A minibinder against a Propionibacterium PqqD family protein

Target, a PqqD family protein from Propionibacterium: MTVLSKNVAVTSTAEGTVLLDTVRGVYWHVNPTAVRVIEALDRGRTLEEVGADIARDTGADPDHVLRDCVRLLADLRKARLIRRIR

Starting binder: SVEEAVFRTLREYGGEYAELHIEALESLKERLRREAAGSEEAERRMEEEWARLLRRVLARADEQDRVIN

Co-folded model of the target and the binder:
Amino acid sequence: MTVLSKNVAVTSTAEGTVLLDTVRGVYWHVNPTAVRVIEALDRGRTLEEVGADIARDTGADPDHVLRDCVRLLADLRKARLIRRIR
Amino acid sequence: SVEEAVFRTLREYGGEYAELHIEALESLKERLRREAAGSEEAERRMEEEWARLLRRVLARADEQDRVIN
């Protein structure tokens, strides 16, 4: 099940990734961590699983990373970029 | 052209990320061309959809510099 709405086009460049809502004509710039979270959810992983992986890879506090992931999903939903998740 | 006018407007209003957004539009156009290749009907439809997308982008040009971290 694809997390991003089907009307969202994704373009990645050296400076970052752009999510384009092709119905509304609105762009959103996201960082590589956001892309990593989106891709992990597309593969069926949980926020807890991908957050733990990010925290381990970066040496960051796991609780802080998980809160950031939750905020990321809330922002994506507010922007109408993701489909309904649970 | 309409496309050039849209890109100029994005540069004027798009702030720090204007060139990234233009690159994203160009990349999408290339993908749509590829998907439409081999059929005049598909190519015509792709061009109409592209023109409609550009009009939607132009209509929201002052809102284009959005970031999610």

Structures and binding outcomes alike were computed from a model of the interface, and none was measured.

1. Introduced into the starting binder, R60M/R66Q was a neutral change for predicted binding. R60, in the binder's third helix, had rested on target V26, while R66, in its strand, had touched target V26 and W28 and paired backbones with target H29. The candidate could not be placed reliably, so the tolerance for losing two positive charges went unexplained. The starting binder remained the working design.

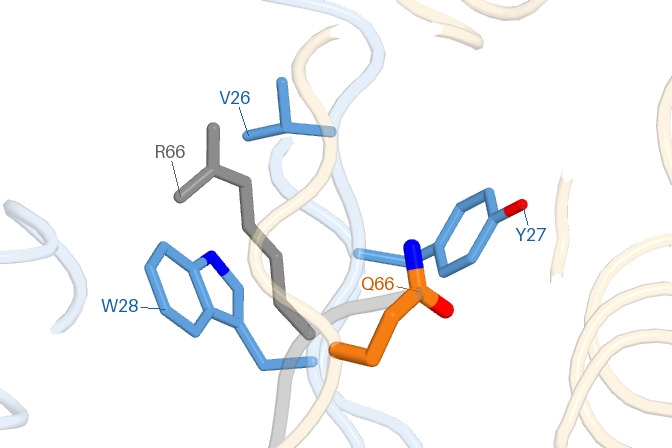
R66Q beside target V26, Y27 and W28, with the old side chain gray, the new one orange and target residues blue. Only one of the repeated predictions is pictured each time, with dashes for its possible hydrogen bonds; the text goes by what most predictions agree on, which may be fewer bonds.

2. Against the working design, L53K/Q64E likely lost on predicted binding. Binder L53, in the third helix, had met target T22, and loop residue Q64 had hydrogen-bonded to the backbone of target G25 and Y27. New charges may have suited these contacts poorly, but the binding geometry was uncertain and neither swap was tested alone.

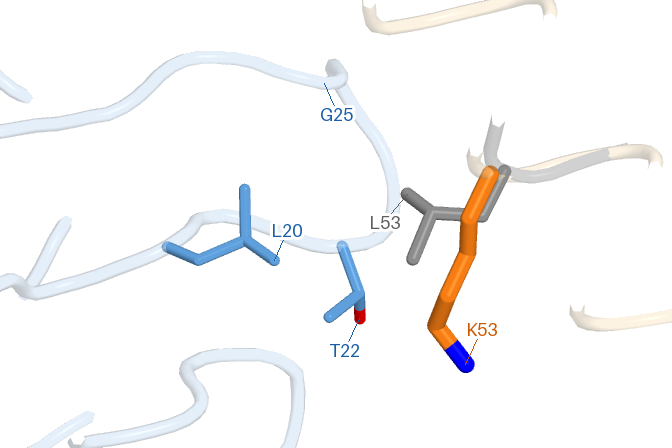
L53K overlaid on the earlier pose, with target L20, T22 and G25.

3. The predicted binding outcome for R60W, compared with the working design, was a loss. A rigid indole may have fitted less easily against target V26 than the flexible arginine had, though no dependable placement emerged to confirm this.

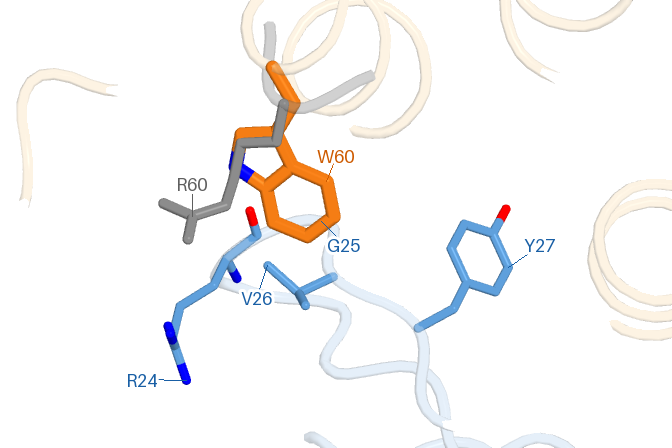
R60W overlaid on the earlier pose, with target R24, G25, V26 and Y27.

4. For the binder in complex with the target, R60W/V67A was predicted to reduce affinity. It repeated the tryptophan and shortened a strand side chain that had lain against target H29. The new contacts were unresolved, and since R60W had already lost alone, the alanine's effect was unclear.

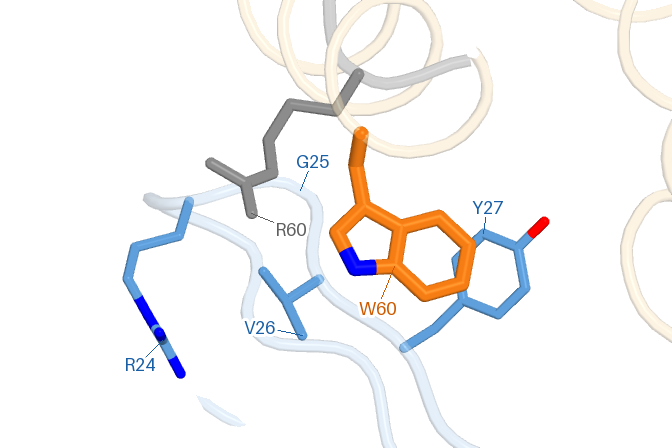
R60W near target R24, G25, V26 and Y27.

5. Against the target, the V67F form was predicted to perform far better than the working design. Like valine, the phenylalanine lay against target H29, but its ring plausibly offered the imidazole a broader surface. Binder H21 gained contact with that histidine and a backbone hydrogen bond with target Y27. Binder L20 left target H29, and binder A24 shifted from target V18 to Y27. V67F was carried forward.

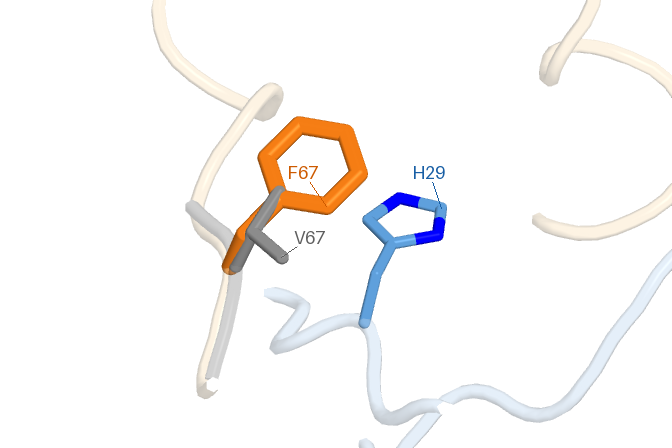
V67F beside target H29.

6. Introduced into this new working design, E23A/F67V was a large setback for predicted binding. In the binder's second helix, E23 had leaned on target T11, whereas alanine only grazed target T13. The restored valine merely brushed target W28 and H29, and binder I68 lost target V30. Given candidate 5, removing the ring was the likelier cause, although E23A may have contributed.

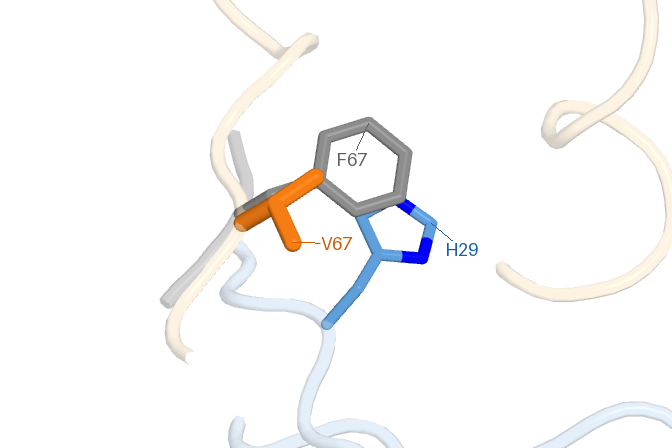
F67V beside target H29.

7. Against the working design, L25A/R31Q likely lost on modelled binding. Both second-helix residues had been peripheral, with L25 skimming target L20 and Y27, and R31 skimming target A9. Alanine kept a faint touch on target Y27, and glutamine held no lasting contact. Binder L20 also lost target G16 and binder H21 stopped packing against target H29, suggesting an indirect effect on how the helix sat.

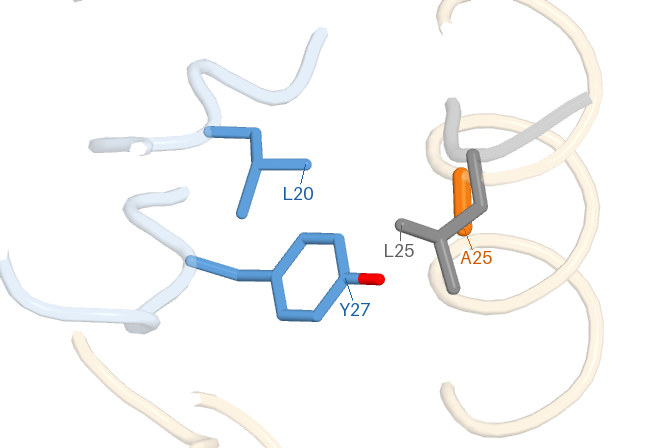
L25A near target L20 and Y27.

8. The computed binding outcome for L20V, relative to the working design, was a large loss. Binder L20, in the second helix, had spanned target strand residues T13, G16 and V18, but valine met only target E15 in the adjoining loop. Binder H21 again lost its packing against target H29. In this background, the shorter, beta-branched side chain apparently covered the strands poorly.

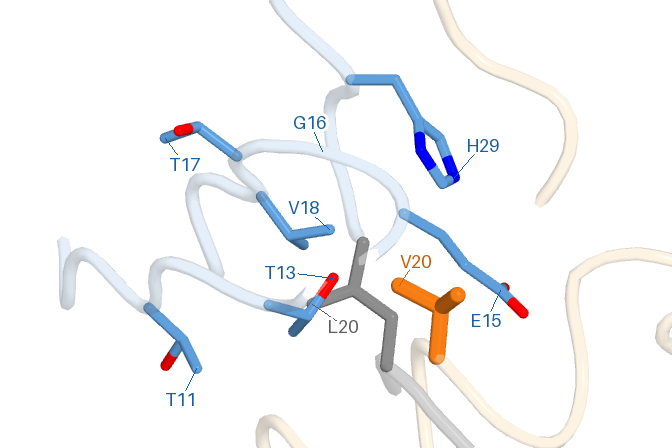
L20V among target T13, E15, G16, V18 and H29.

9. In the complex, A24Y/I68M was predicted to be a strongly affinity-reducing change. Binder A24, in the second helix, had sat against target T11 and Y27. Binder I68, in the strand, had nestled among target W28, V30, D75 and L76. The candidate had no trustworthy placement, so crowding by tyrosine and a poorer fit by flexible methionine both remained possible.

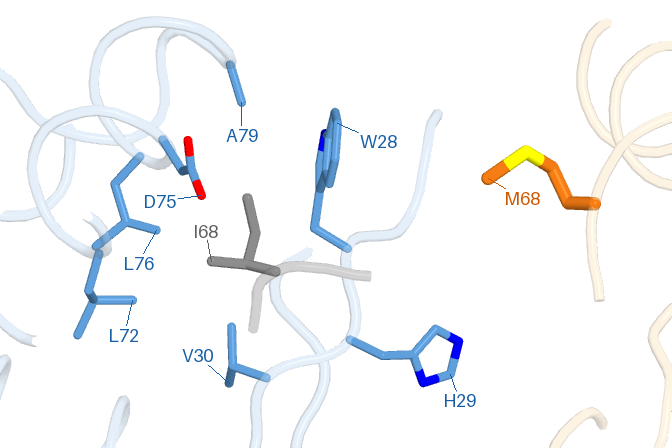
I68M overlaid on the earlier pose, with target W28, V30, D75 and L76.

10. The E23R form was expected to bind on a par with the working design. Arginine rested on target T11 as glutamate had, and no other contacts changed. The tolerated reversal suggested that charge mattered little at this helix position. The swap was not kept.

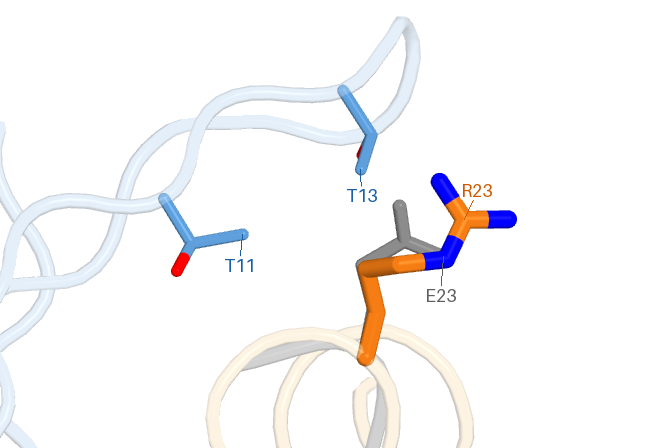
E23R beside target T11 and T13.

11. Introduced into the working design, R66E was a setback for predicted binding. Glutamate preserved the strand's contacts with target V26 and W28 and its backbone bond to target H29. Elsewhere, binder D65 gained target H29, but binder L20 lost target G16, A24 lost target Y27, and Q64 lost its bond to target G25. Since glutamine had been tolerated in candidate 1, the negative charge may have mattered more than the missing arginine.

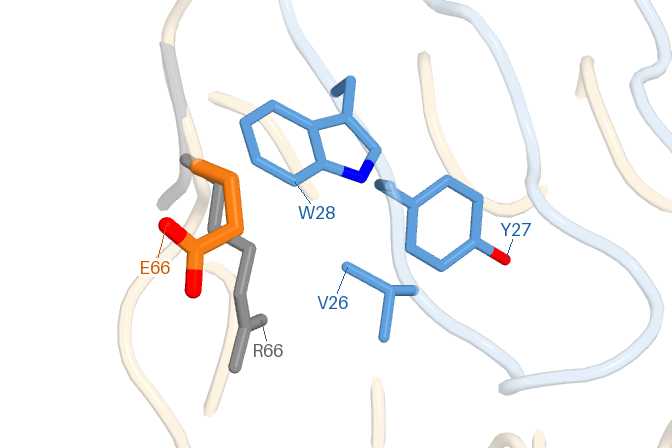
R66E beside target V26, Y27 and W28.

12. Against the working design, H21L likely lost heavily on predicted binding. From the second helix, H21 had touched target Y27 and H29, making a backbone hydrogen bond with the former and a further hydrogen bond with the latter. Leucine kept only the packing against target Y27, and binder Q64 also lost its bond to that residue. A nonpolar side chain apparently could not replace the imidazole's polar anchoring.

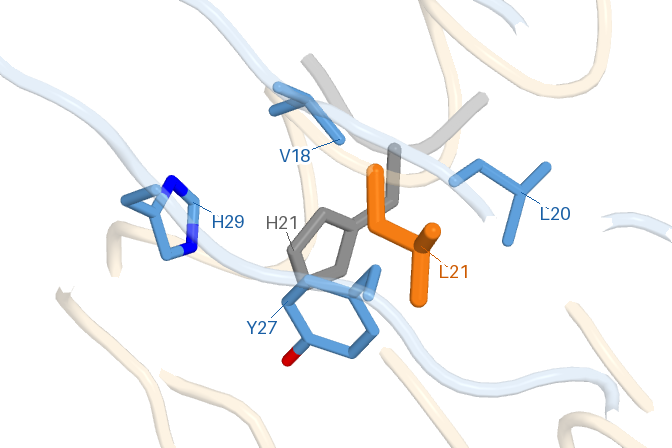
H21L among target V18, L20, Y27 and H29.

13. The predicted binding outcome for I68R, set against the working design, was a large loss. Isoleucine had filled a largely hydrophobic site between target W28 and the helix bearing target D75 and L76, while pairing backbones with target H29. No reliable arrangement emerged for arginine. Burying its charge was probably costly, even with that aspartate nearby.

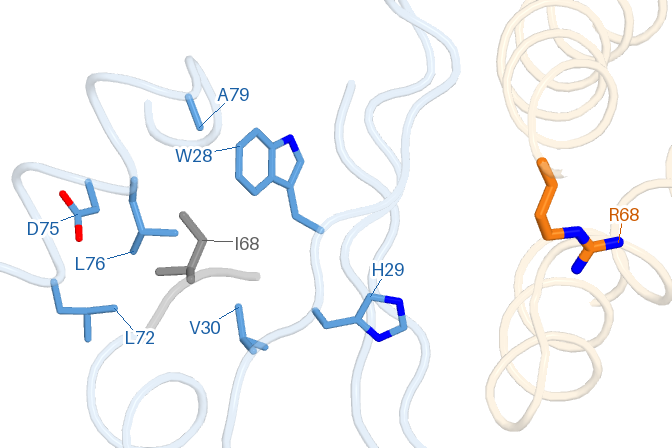
I68R overlaid on the earlier pose, with target W28, H29, D75 and L76.

14. For the bound minibinder, A24H was modelled as sharply reducing affinity. Where alanine had touched target T11 and Y27, histidine also reached target A9, V18 and L20, and hydrogen-bonded to target T11, Y27 and the A9 backbone. These richer contacts did not explain the result. Binder L20 lost target G16 and Q64 stopped packing against target Y27, so crowding, or the cost of burying a polar ring, may have outweighed them.

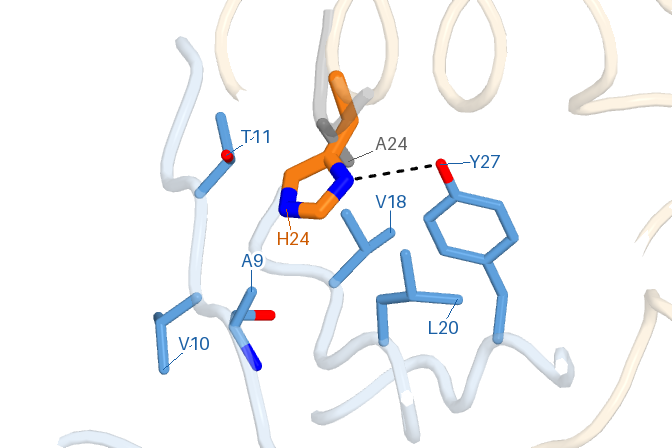
A24H among target A9, T11, V18, L20 and Y27.

15. Against the target, the E23K/Q64P form was predicted to perform better than the working design. Lysine lay against target T13 instead of T11. Proline, in the binder's loop, gave up glutamine's packing and its hydrogen bonds to the backbone of target G25 and Y27, while binder R60 gained one to the backbone of target R24. Proline may have usefully stiffened the loop, but neither swap was isolated. Both were carried forward.

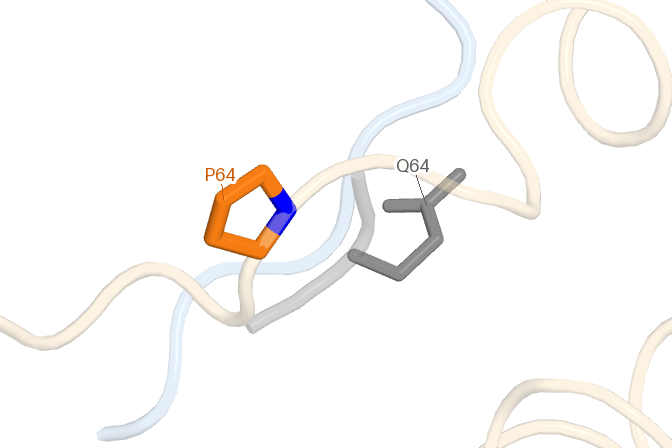
Q64P with the old binder overlaid on the new pose and no target residue near enough to be drawn.

16. Introduced into the updated binder, H21L was a major setback for expected binding. Leucine again kept its packing against target Y27 but lost the hydrogen bonds with target Y27 and H29. A new salt bridge from binder K23 to target E15, and contacts from binder A24 and L28 to target V18 and A9 respectively, evidently did not compensate.

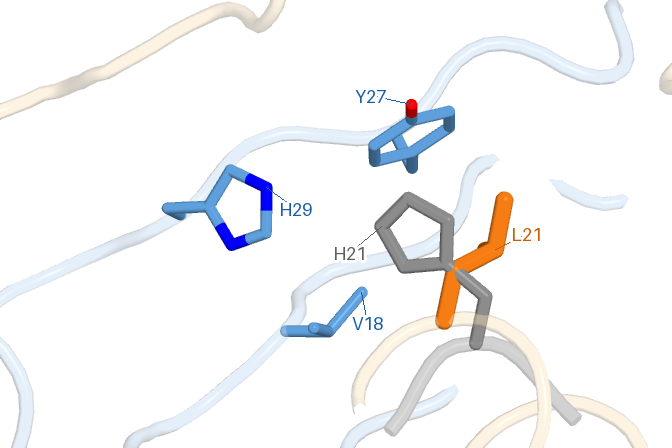
H21L near target V18, Y27 and H29.

17. Against the working design, L20V/D65P likely tied on predicted binding. Valine lost target G16 but this time held target T13 and V18, which may explain the contrast with candidate 8. The loop proline only brushed target H29, as aspartate had, and binder I68 gained target L81. Whether D65P or the changed background made valine tolerable was unresolved. Neither swap was kept.

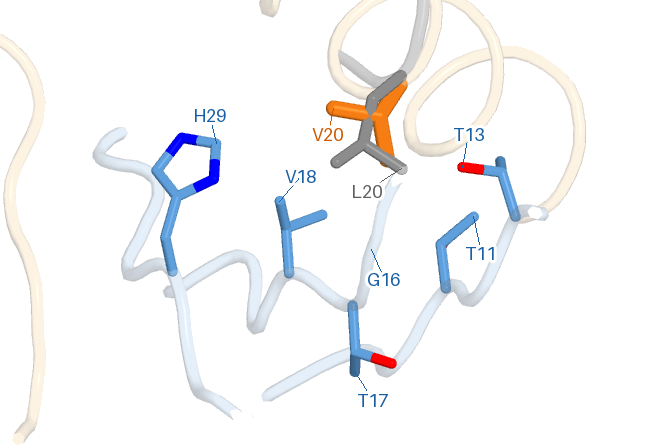
L20V near target T13, G16 and V18.

18. The modelled binding outcome for Y17F/H21L, compared with the working design, was a large loss. In the second helix, phenylalanine rested on target H29 as tyrosine had, while leucine once more lacked the histidine's hydrogen bonds. The salt bridge from binder K23 to target E15 reappeared. H21L probably accounted for the loss, given its record alone, leaving the effect of Y17F unknown.

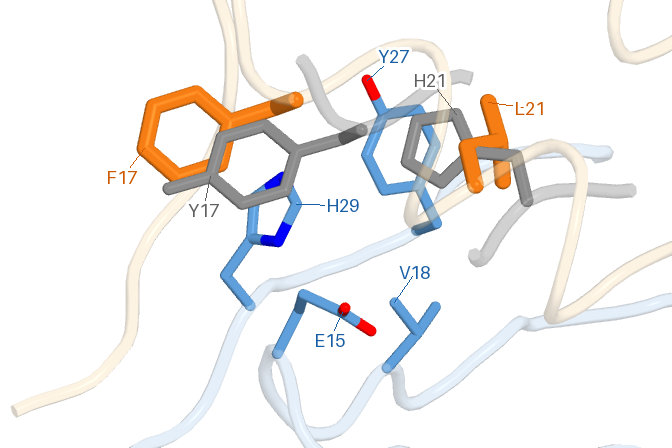
Y17F/H21L among target E15, V18, Y27 and H29.

The best design was candidate 15, which carried E23K/Q64P/V67F. It had a confidently modelled interface and was predicted to bind far better than the starting binder.

Final binder: SVEEAVFRTLREYGGEYAELHIKALESLKERLRREAAGSEEAERRMEEEWARLLRRVLARADEPDRFIN

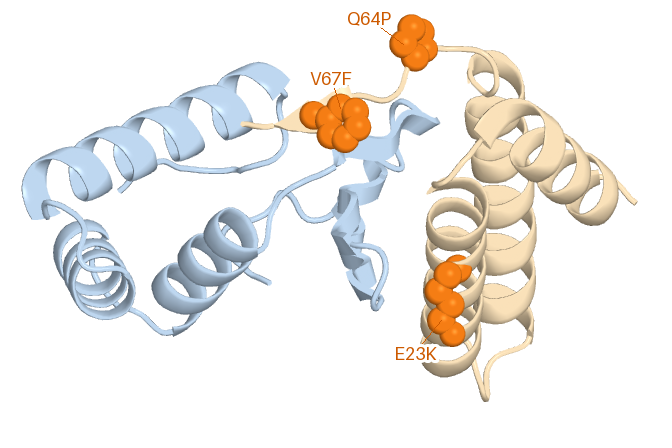
The final complex, with the target pale blue, the binder pale orange and the side chains of E23K/Q64P/V67F as orange spheres.

The predictions favored a binder built around target Y27, W28 and H29. Binder position 21 called for histidine, hydrogen-bonding to target Y27 and H29, and position 67 for an aromatic ring against that same target histidine. Hydrophobic isoleucine suited position 68, beside target W28 and L76, and the backbones of binder 66 and 68 paired with the target strand. On the second helix, leucine was the safer choice at 20 and small alanine at 24, while 23 accepted long side chains of either charge. Binder R56 and R60 held the backbone of the target loop from T22 to R24, and proline at 64 was favored together with lysine at 23.

The predictions disfavored leucine at binder position 21, bulky rings at 24, tryptophan at 60, glutamate at 66 and arginine at 68. Extra contacts alone did not reliably signal stronger predicted binding.